# A nanobody against a sponge nucleotidyl transferase domain-containing protein

The target is a nucleotidyl transferase domain-containing protein from the sponge Amphimedon queenslandica, and the sequence used here may be a single domain of it. The site lies toward its C-terminal end, where short strands lead into an acidic tail that finishes in a phenylalanine.

Target sequence: MEANRMIGQHSSSFMLDSGTSGQGIKSSAISGDSVVDESTQLSDKVSVKRSMIGRHCVIGEKVKVINSVIMDHVVIGESCTIQNSILCNQVRLEEKATLKDCTVGPRVTINSKAEHKGELLVEDSELDF

Starting nanobody: QVQLQESGGGLVQPGGSLRLSCTASESSVRIKNMGWYRQISGKERELVARINSETGRTDYSDSVKGRFTITRDNTKNTVYLQMNSLKRGDTAVYYCNAVIVDNGIKRLIWGQGTQVTVSS

Co-folded model of the target and the binder:
């Protein structure tokens, strides 16, 4: 019976059935090849595949994270899709944003419903020439 | 959405010349710089030339200095790469890129590439 309790607790059992990692009543799915830090909050209907999510993130409902690295303190609004992307520390995605093949630098905010593909997005002083 | 359109690639003999062009499709964003990179088969993409859109300052890789010239059209958003004295080693896919500023965020964007082949 102890093993059943552990299923909801961000243990190595992340490699088990989907939807039980740390949130026993939520319908989230974390694939066996994904790692989500125990401090990160996942809302309902989140899907995480082949991805790493760091510490103290807040992930909204219906978010899909695929083949991506999400660093620490990232906030992702509901219904965002992140695919083949890297989100650095303190990135914020407003709801319904879509990122594919992107790298987003620290502290960048991506506006609601924005769509980006194959881009590097950074703050002011980056990419100077 | 800002898109970059390259043109001017093709087949040329050693010692020949080609001129590549690249145009950004969106006029409402501010372009900080544009440039050309190339990917030689089996190698990583490397800088060829770039131009600061605001100051006109240019930067060239050592392998193309004196042979290639990057220029900017006075009617903004277009850059050219004049490639002279082409060598077989210049064979590559040439990609345009641009750094744009959009709502306080810098975005690096790429074109689809144009093939340059130097062969007899």

Nothing here comes from an assay: the structures and all effects on binding are a model's predictions. Residues are numbered sequentially along each chain, without an antibody numbering scheme.

In the starting complex, the binder's CDR3 runs alongside target Glu119 to Val122 and reaches the tail beyond. Binder Asn33 in CDR1, with Arg50, Asn52, Arg57 and Asp59 in CDR2, gathers around target Phe129. Each step makes one substitution in the best design so far and is compared with that design.

## CDR2 and the CDR3 strand

The first step, Ile51→Arg in the binder's CDR2, ranks worse than the starting design. Isoleucine only grazes target Phe129, and arginine does no more, so the contacts do not explain the loss. This position usually faces into a nanobody's core, where a charge could disturb the support for neighbouring residues.

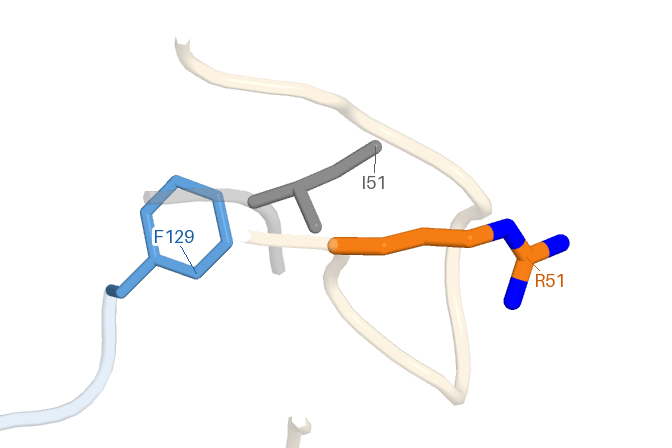
Binder Ile51→Arg beside target Phe129, with the old side chain in gray, the new one in orange and the target in blue. These views use one predicted model apiece and draw its polar contacts as dashes; the discussion ignores those that don't recur across predictions.

In CDR3, Arg107→Asn brings a large predicted loss. Binder Arg107 lies against target His116 and Leu121 and forms a salt bridge with target Glu119. With asparagine, the model cannot place the nanobody reliably. The shorter, neutral side chain presumably gives up both the charge pairing and much of the packing.

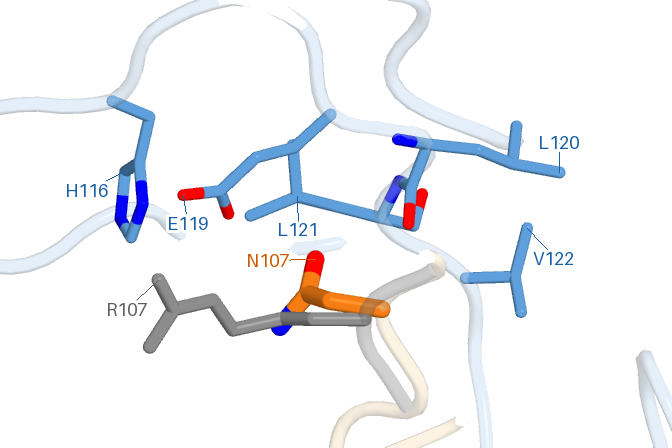
Binder Arg107→Asn laid onto the earlier design's pose, with target His116, Glu119, Leu120, Leu121 and Val122.

One position along, Leu108→Gln comes out far behind in the prediction. Binder Leu108 makes a main-chain hydrogen bond with target Leu120 and also rests against that residue, whereas the variant has no dependable binding mode. Glutamine could make the same backbone bond, which suggests that the trouble is a polar amide in a hydrophobic contact.

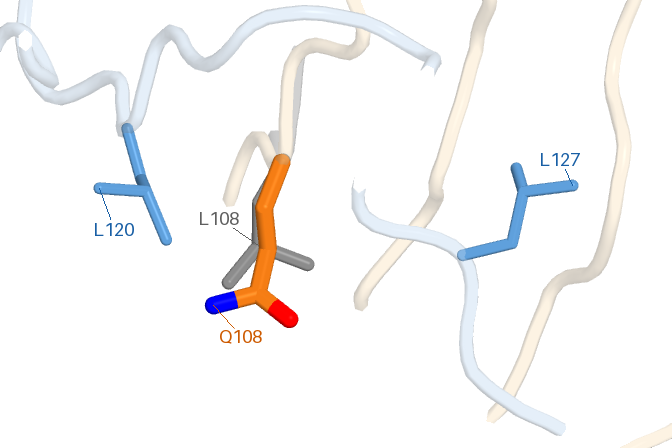
Binder Leu108→Gln with target Leu120 and Leu127.

Leu108→Met, at the same position, underperforms badly in silico. The pairing with target Leu120 gives way to an uncertain placement of the whole binder. Since methionine is hydrophobic, polarity cannot be the full explanation at this position. Leucine's compact, branched shape may fit in a way that a flexible, unbranched chain does not.

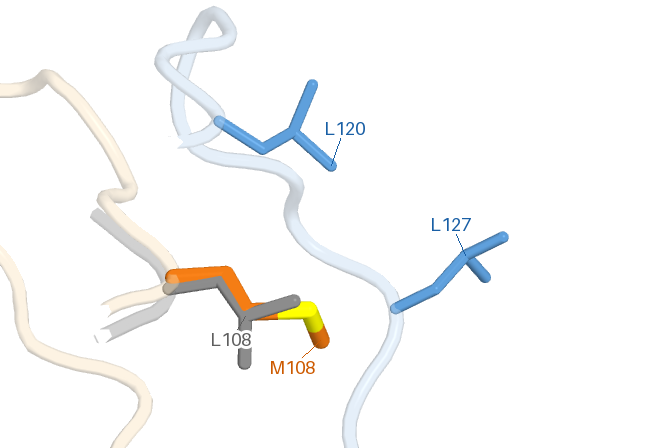
Binder Leu108→Met with target Leu120 and Leu127.

## The pocket around target Phe129

Asn52→Ser is predicted to weaken binding. Binder Asn52 both touches target Phe129 and hydrogen-bonds to its backbone. Serine keeps the packing but loses the hydrogen bond, probably because its hydroxyl cannot reach as far as the asparagine amide. That missing bond is the likeliest source of the loss.

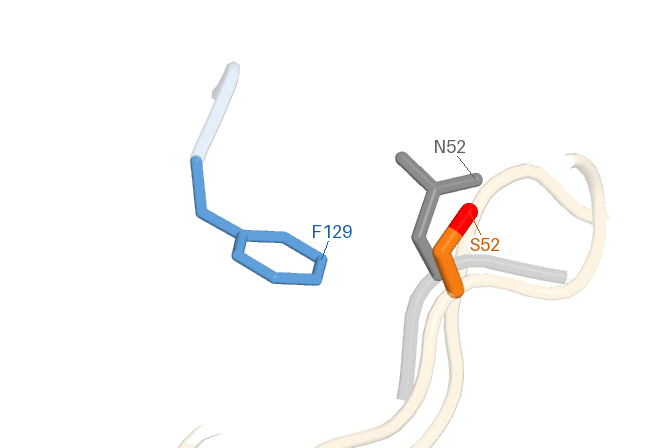
Binder Asn52→Ser next to target Phe129.

Arg50→Leu also ranks worse than the starting design. Both side chains sit against target Phe129, so there is no lost contact to blame. Leucine is a reasonable partner for a phenyl ring, but arginine can offer a cation–π interaction and a positive charge near an acidic tail. Either might matter here.

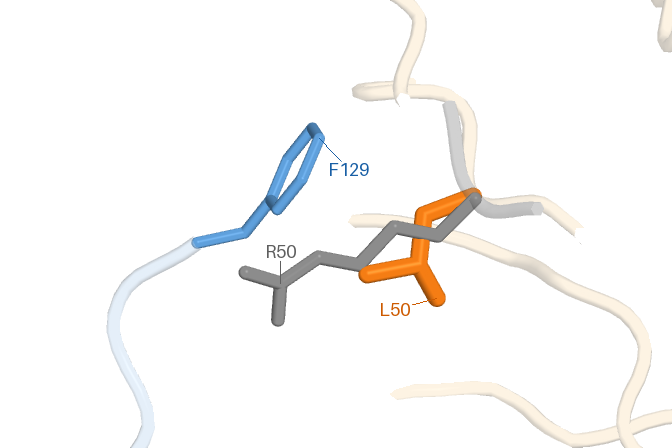
Binder Arg50→Leu next to target Phe129.

With Asp59→Met, the predicted loss is large. Binder Asp59 lines the pocket for target Phe129, and once it becomes methionine the model no longer settles on a complex. The longer chain might crowd the pocket, or the carboxylate might be needed to position the binder's nearby arginines. The starting design remains the best design so far.

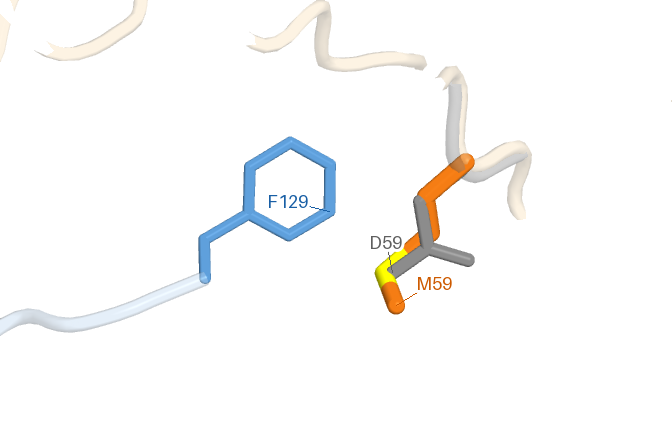
Binder Asp59→Met laid onto the earlier design's pose, with target Phe129.

## CDR3 along the target's strand and tail

Gly104→Arg gives a predicted gain. Binder Gly104 has only a glancing contact with target Asp124, while Arg104 forms a backbone-to-backbone hydrogen bond with it. Next door, binder Ile105 loses its contact with target Leu121.

Although an arginine now sits by an aspartate, no salt bridge appears. Replacing a flexible glycine may steady the main chain in a shape suited to the new bond, and the positive charge may help more diffusely near the acidic tail. Arg104 is carried forward in the new best design so far.

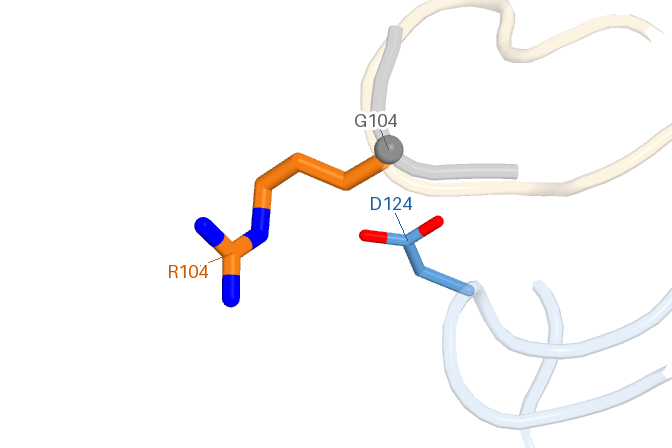
Binder Gly104→Arg beside target Asp124.

On that background, Ile109→Ala ranks far worse. Binder Ile109 leans on target Glu119, and the alanine variant cannot be positioned with confidence. Even a charged residue such as glutamate has a hydrocarbon stretch to pack against, and a lone methyl group is probably too small to cover it.

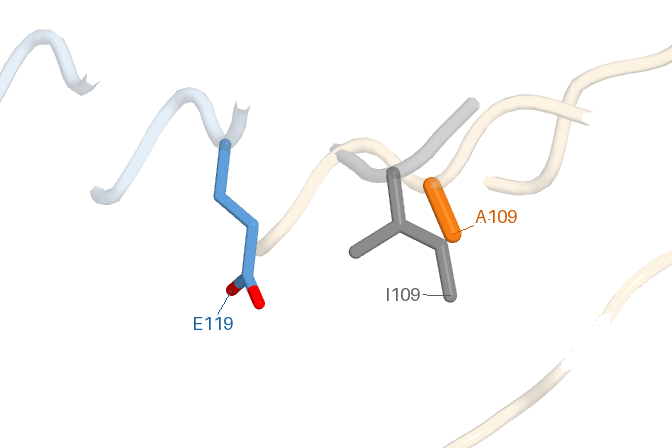
Binder Ile109→Ala beside target Glu119.

Leu108→Ala is predicted to weaken binding sharply. Leucine supplies packing and a backbone bond to target Leu120, while alanine leaves the arrangement of the complex in doubt. A polar, a flexible hydrophobic and a small replacement have now all fallen far behind, which points to a need for leucine's particular size and shape.

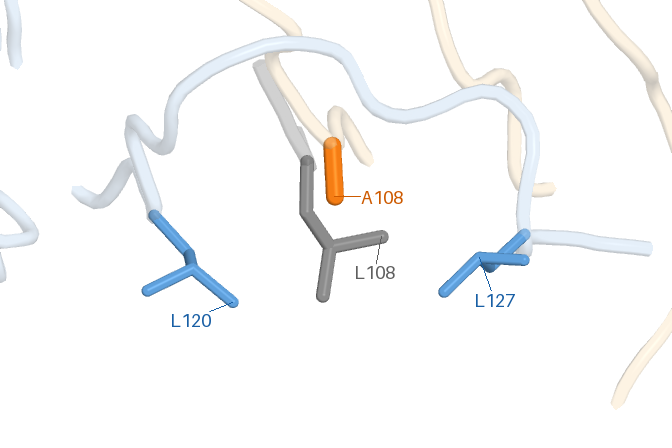
Binder Leu108→Ala with target Leu120 and Leu127.

Arg107→Val comes out far behind in the prediction. In the best design so far, binder Arg107 hydrogen-bonds to target His116, in addition to lying against His116 and Leu121 and pairing with Glu119. The valine variant yields no trustworthy complex. Valine generally suits strands, but it lacks the reach, charge and hydrogen-bond donors that this position appears to use.

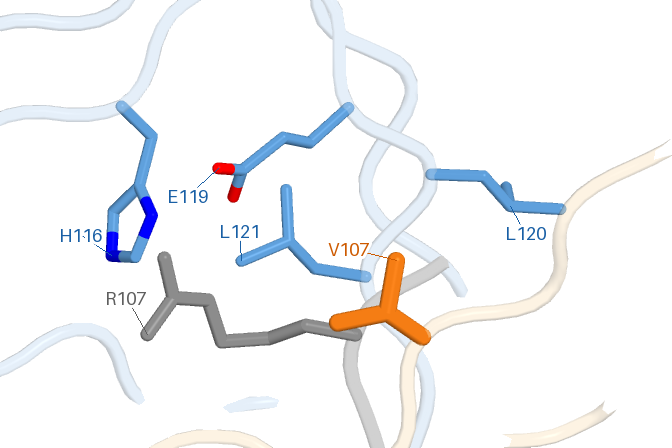
Binder Arg107→Val with target His116, Glu119, Leu120 and Leu121.

A large predicted loss also follows Lys106→Leu. Binder Lys106 makes a main-chain hydrogen bond with target Val122 and lies along target Asp124 and Leu127. Its amino group bonds to the backbone of target Asp124 and Glu126 and forms a salt bridge with target Asp128.

Leucine preserves the main-chain bond and the packing but loses everything the amino group does. That clean separation suggests that much of lysine's value is in its charged tip, which seems to gather the target's tail around it.

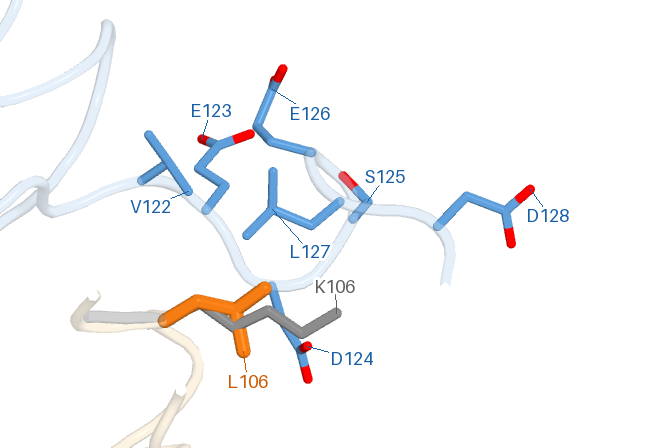
Binder Lys106→Leu with the target stretch from Val122 to Asp128.

## The arginines facing target Phe129 and Glu119

Arg50→Leu, now made in the design carrying Arg104, underperforms by a wide margin in silico. Leucine again stays against target Phe129, but this time binder Asn33 loses its contact with that residue, while binder Ile105 regains target Leu121. The substitution loses on both backgrounds, and the larger loss here may reflect a wider disturbance of the pocket.

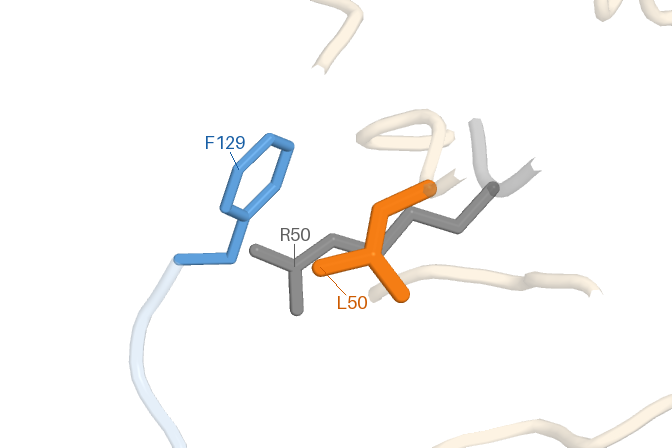
Binder Arg50→Leu shown with target Phe129.

Arg107→Lys ranks far worse than the best design so far. Where arginine engages target His116, Glu119 and Leu121, lysine leaves the model unsure how the proteins meet. Lysine keeps the positive charge, so charge alone appears insufficient. Together with the asparagine and valine results, this suggests that the position depends on arginine's length and its flat, hydrogen-bonding guanidinium group.

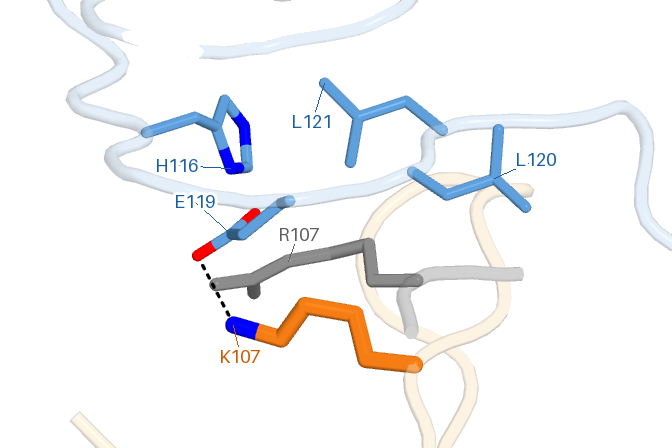
Binder Arg107→Lys with target His116, Glu119, Leu120 and Leu121.

## The CDR3 turn and the CDR2 face

Asn103→Gly comes out ahead in the prediction. Binder Asn103 only brushes target Asn111, and glycine makes no consistent contact with the target, so the contacts do not account for the gain. Glycine allows backbone angles that are costly for other residues and may ease the turn leading into the binding strand. The best design so far now carries Asn103→Gly/Gly104→Arg.

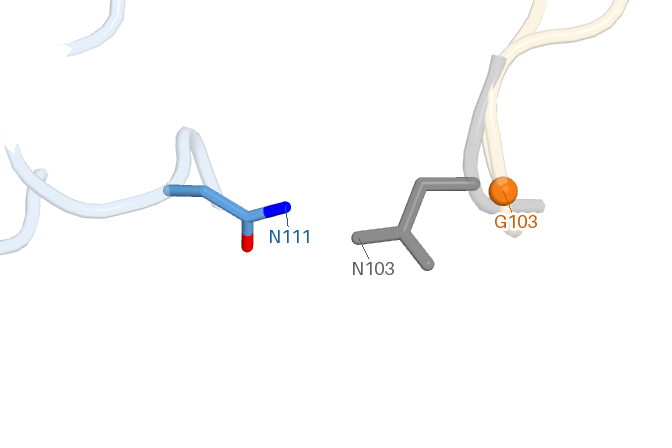
Binder Asn103→Gly near target Asn111.

In CDR2, Asn52→Arg is predicted to weaken binding greatly. Asparagine's hydrogen bond and packing with target Phe129 are reduced to a marginal contact, and binder Asp59 also comes away from Phe129. Binder Val99 shifts from target Leu127 to Phe129, and binder Lys106 trades its bond to the backbone of target Glu126 for one to Leu127.

These shifts suggest that the bulky arginine displaces the tail. With serine apparently too short and arginine too long, asparagine seems well sized to reach the target backbone.

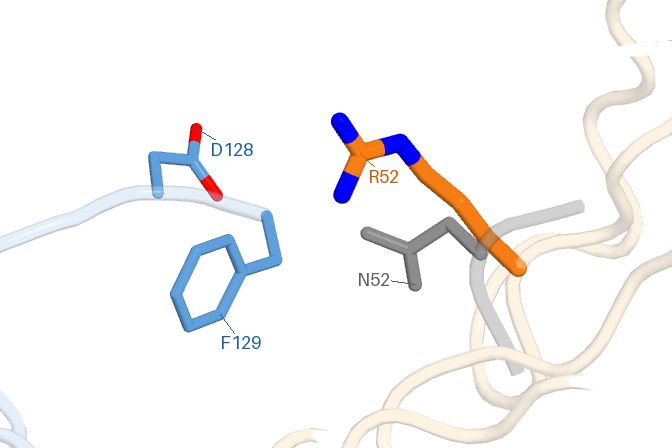
Binder Asn52→Arg with target Asp128 and Phe129.

Arg50→His produces a large predicted loss. Histidine still meets target Phe129, but binder Asn52 and Asp59 no longer pack against it, while binder Ile105 regains target Leu121. As with leucine, simply touching the phenylalanine is not enough. Arginine's length and charge may hold it where the rest of the pocket can reach it.

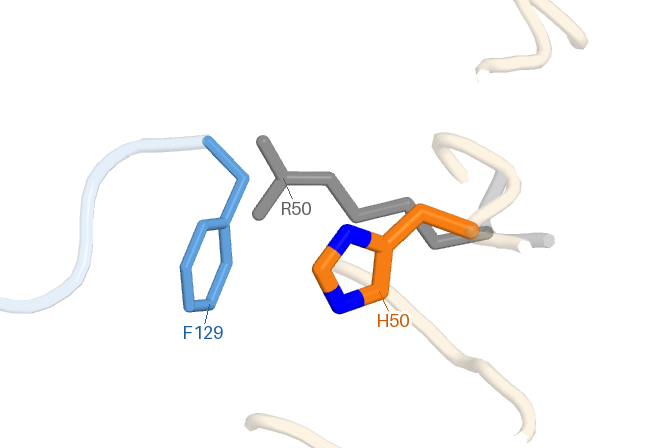
Binder Arg50→His next to target Phe129.

## The whole interface

The best design overall is Asn103→Gly/Gly104→Arg. It ranks far better than the starting nanobody, and its interface is predicted with confidence.

Final nanobody: QVQLQESGGGLVQPGGSLRLSCTASESSVRIKNMGWYRQISGKERELVARINSETGRTDYSDSVKGRFTITRDNTKNTVYLQMNSLKRGDTAVYYCNAVIVDGRIKRLIWGQGTQVTVSS

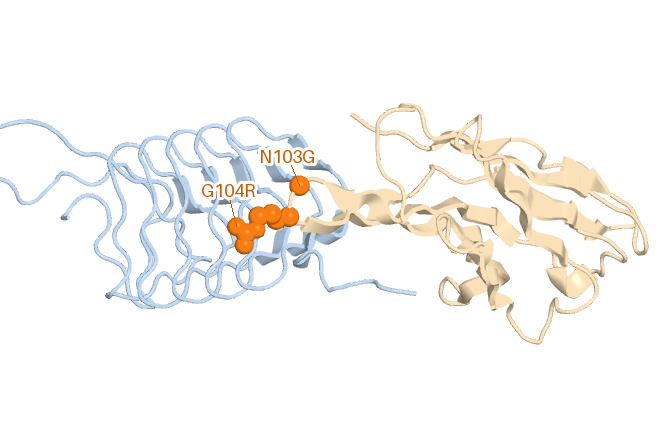
The final complex, with the target in pale blue, the binder in pale orange and the side chains that differ from the start (Asn103→Gly/Gly104→Arg) as orange spheres.

Most of the starting contacts persist. The final model adds hydrogen bonds from binder Arg104 to target Asp124 and from binder Arg107 to target His116. Binder Ile105 keeps target Val108 but now meets Val122 in place of Leu121, and an initial hydrogen bond from binder Gln1 to the backbone of target Glu115 is absent.

Against this target, the predictions favor a CDR3 that pairs its backbone with target Leu120, Val122 and Asp124 and presents closely matched side chains. Binder position 106 calls for lysine's charged tip to hold the acidic tail, and 107 for arginine to span target His116, Glu119 and Leu121. Leucine suits 108, against target Leu120, and isoleucine's bulk suits 109, against target Glu119.

Around target Phe129, the predictions favor keeping the binder's polar pocket, with arginine at 50, asparagine at 52 and aspartate at 59, and isoleucine alongside at 51. Binder Asn33, Arg57, Val99 and Ile105 also touch the target, but their preferences are untested. The predicted gains lie in the CDR3 turn, with glycine at 103 and arginine at 104, and may owe more to backbone shape than to side-chain contacts.

The substitutions to avoid, as modelled, are those that put hydrophobic residues at binder positions 50 or 59, change the reach of 52, remove the charge at 106 or trim 108 or 109 to alanine. Chemical similarity is no safeguard: Arg107→Lys, Leu108→Met and Arg50→His all bring large predicted losses.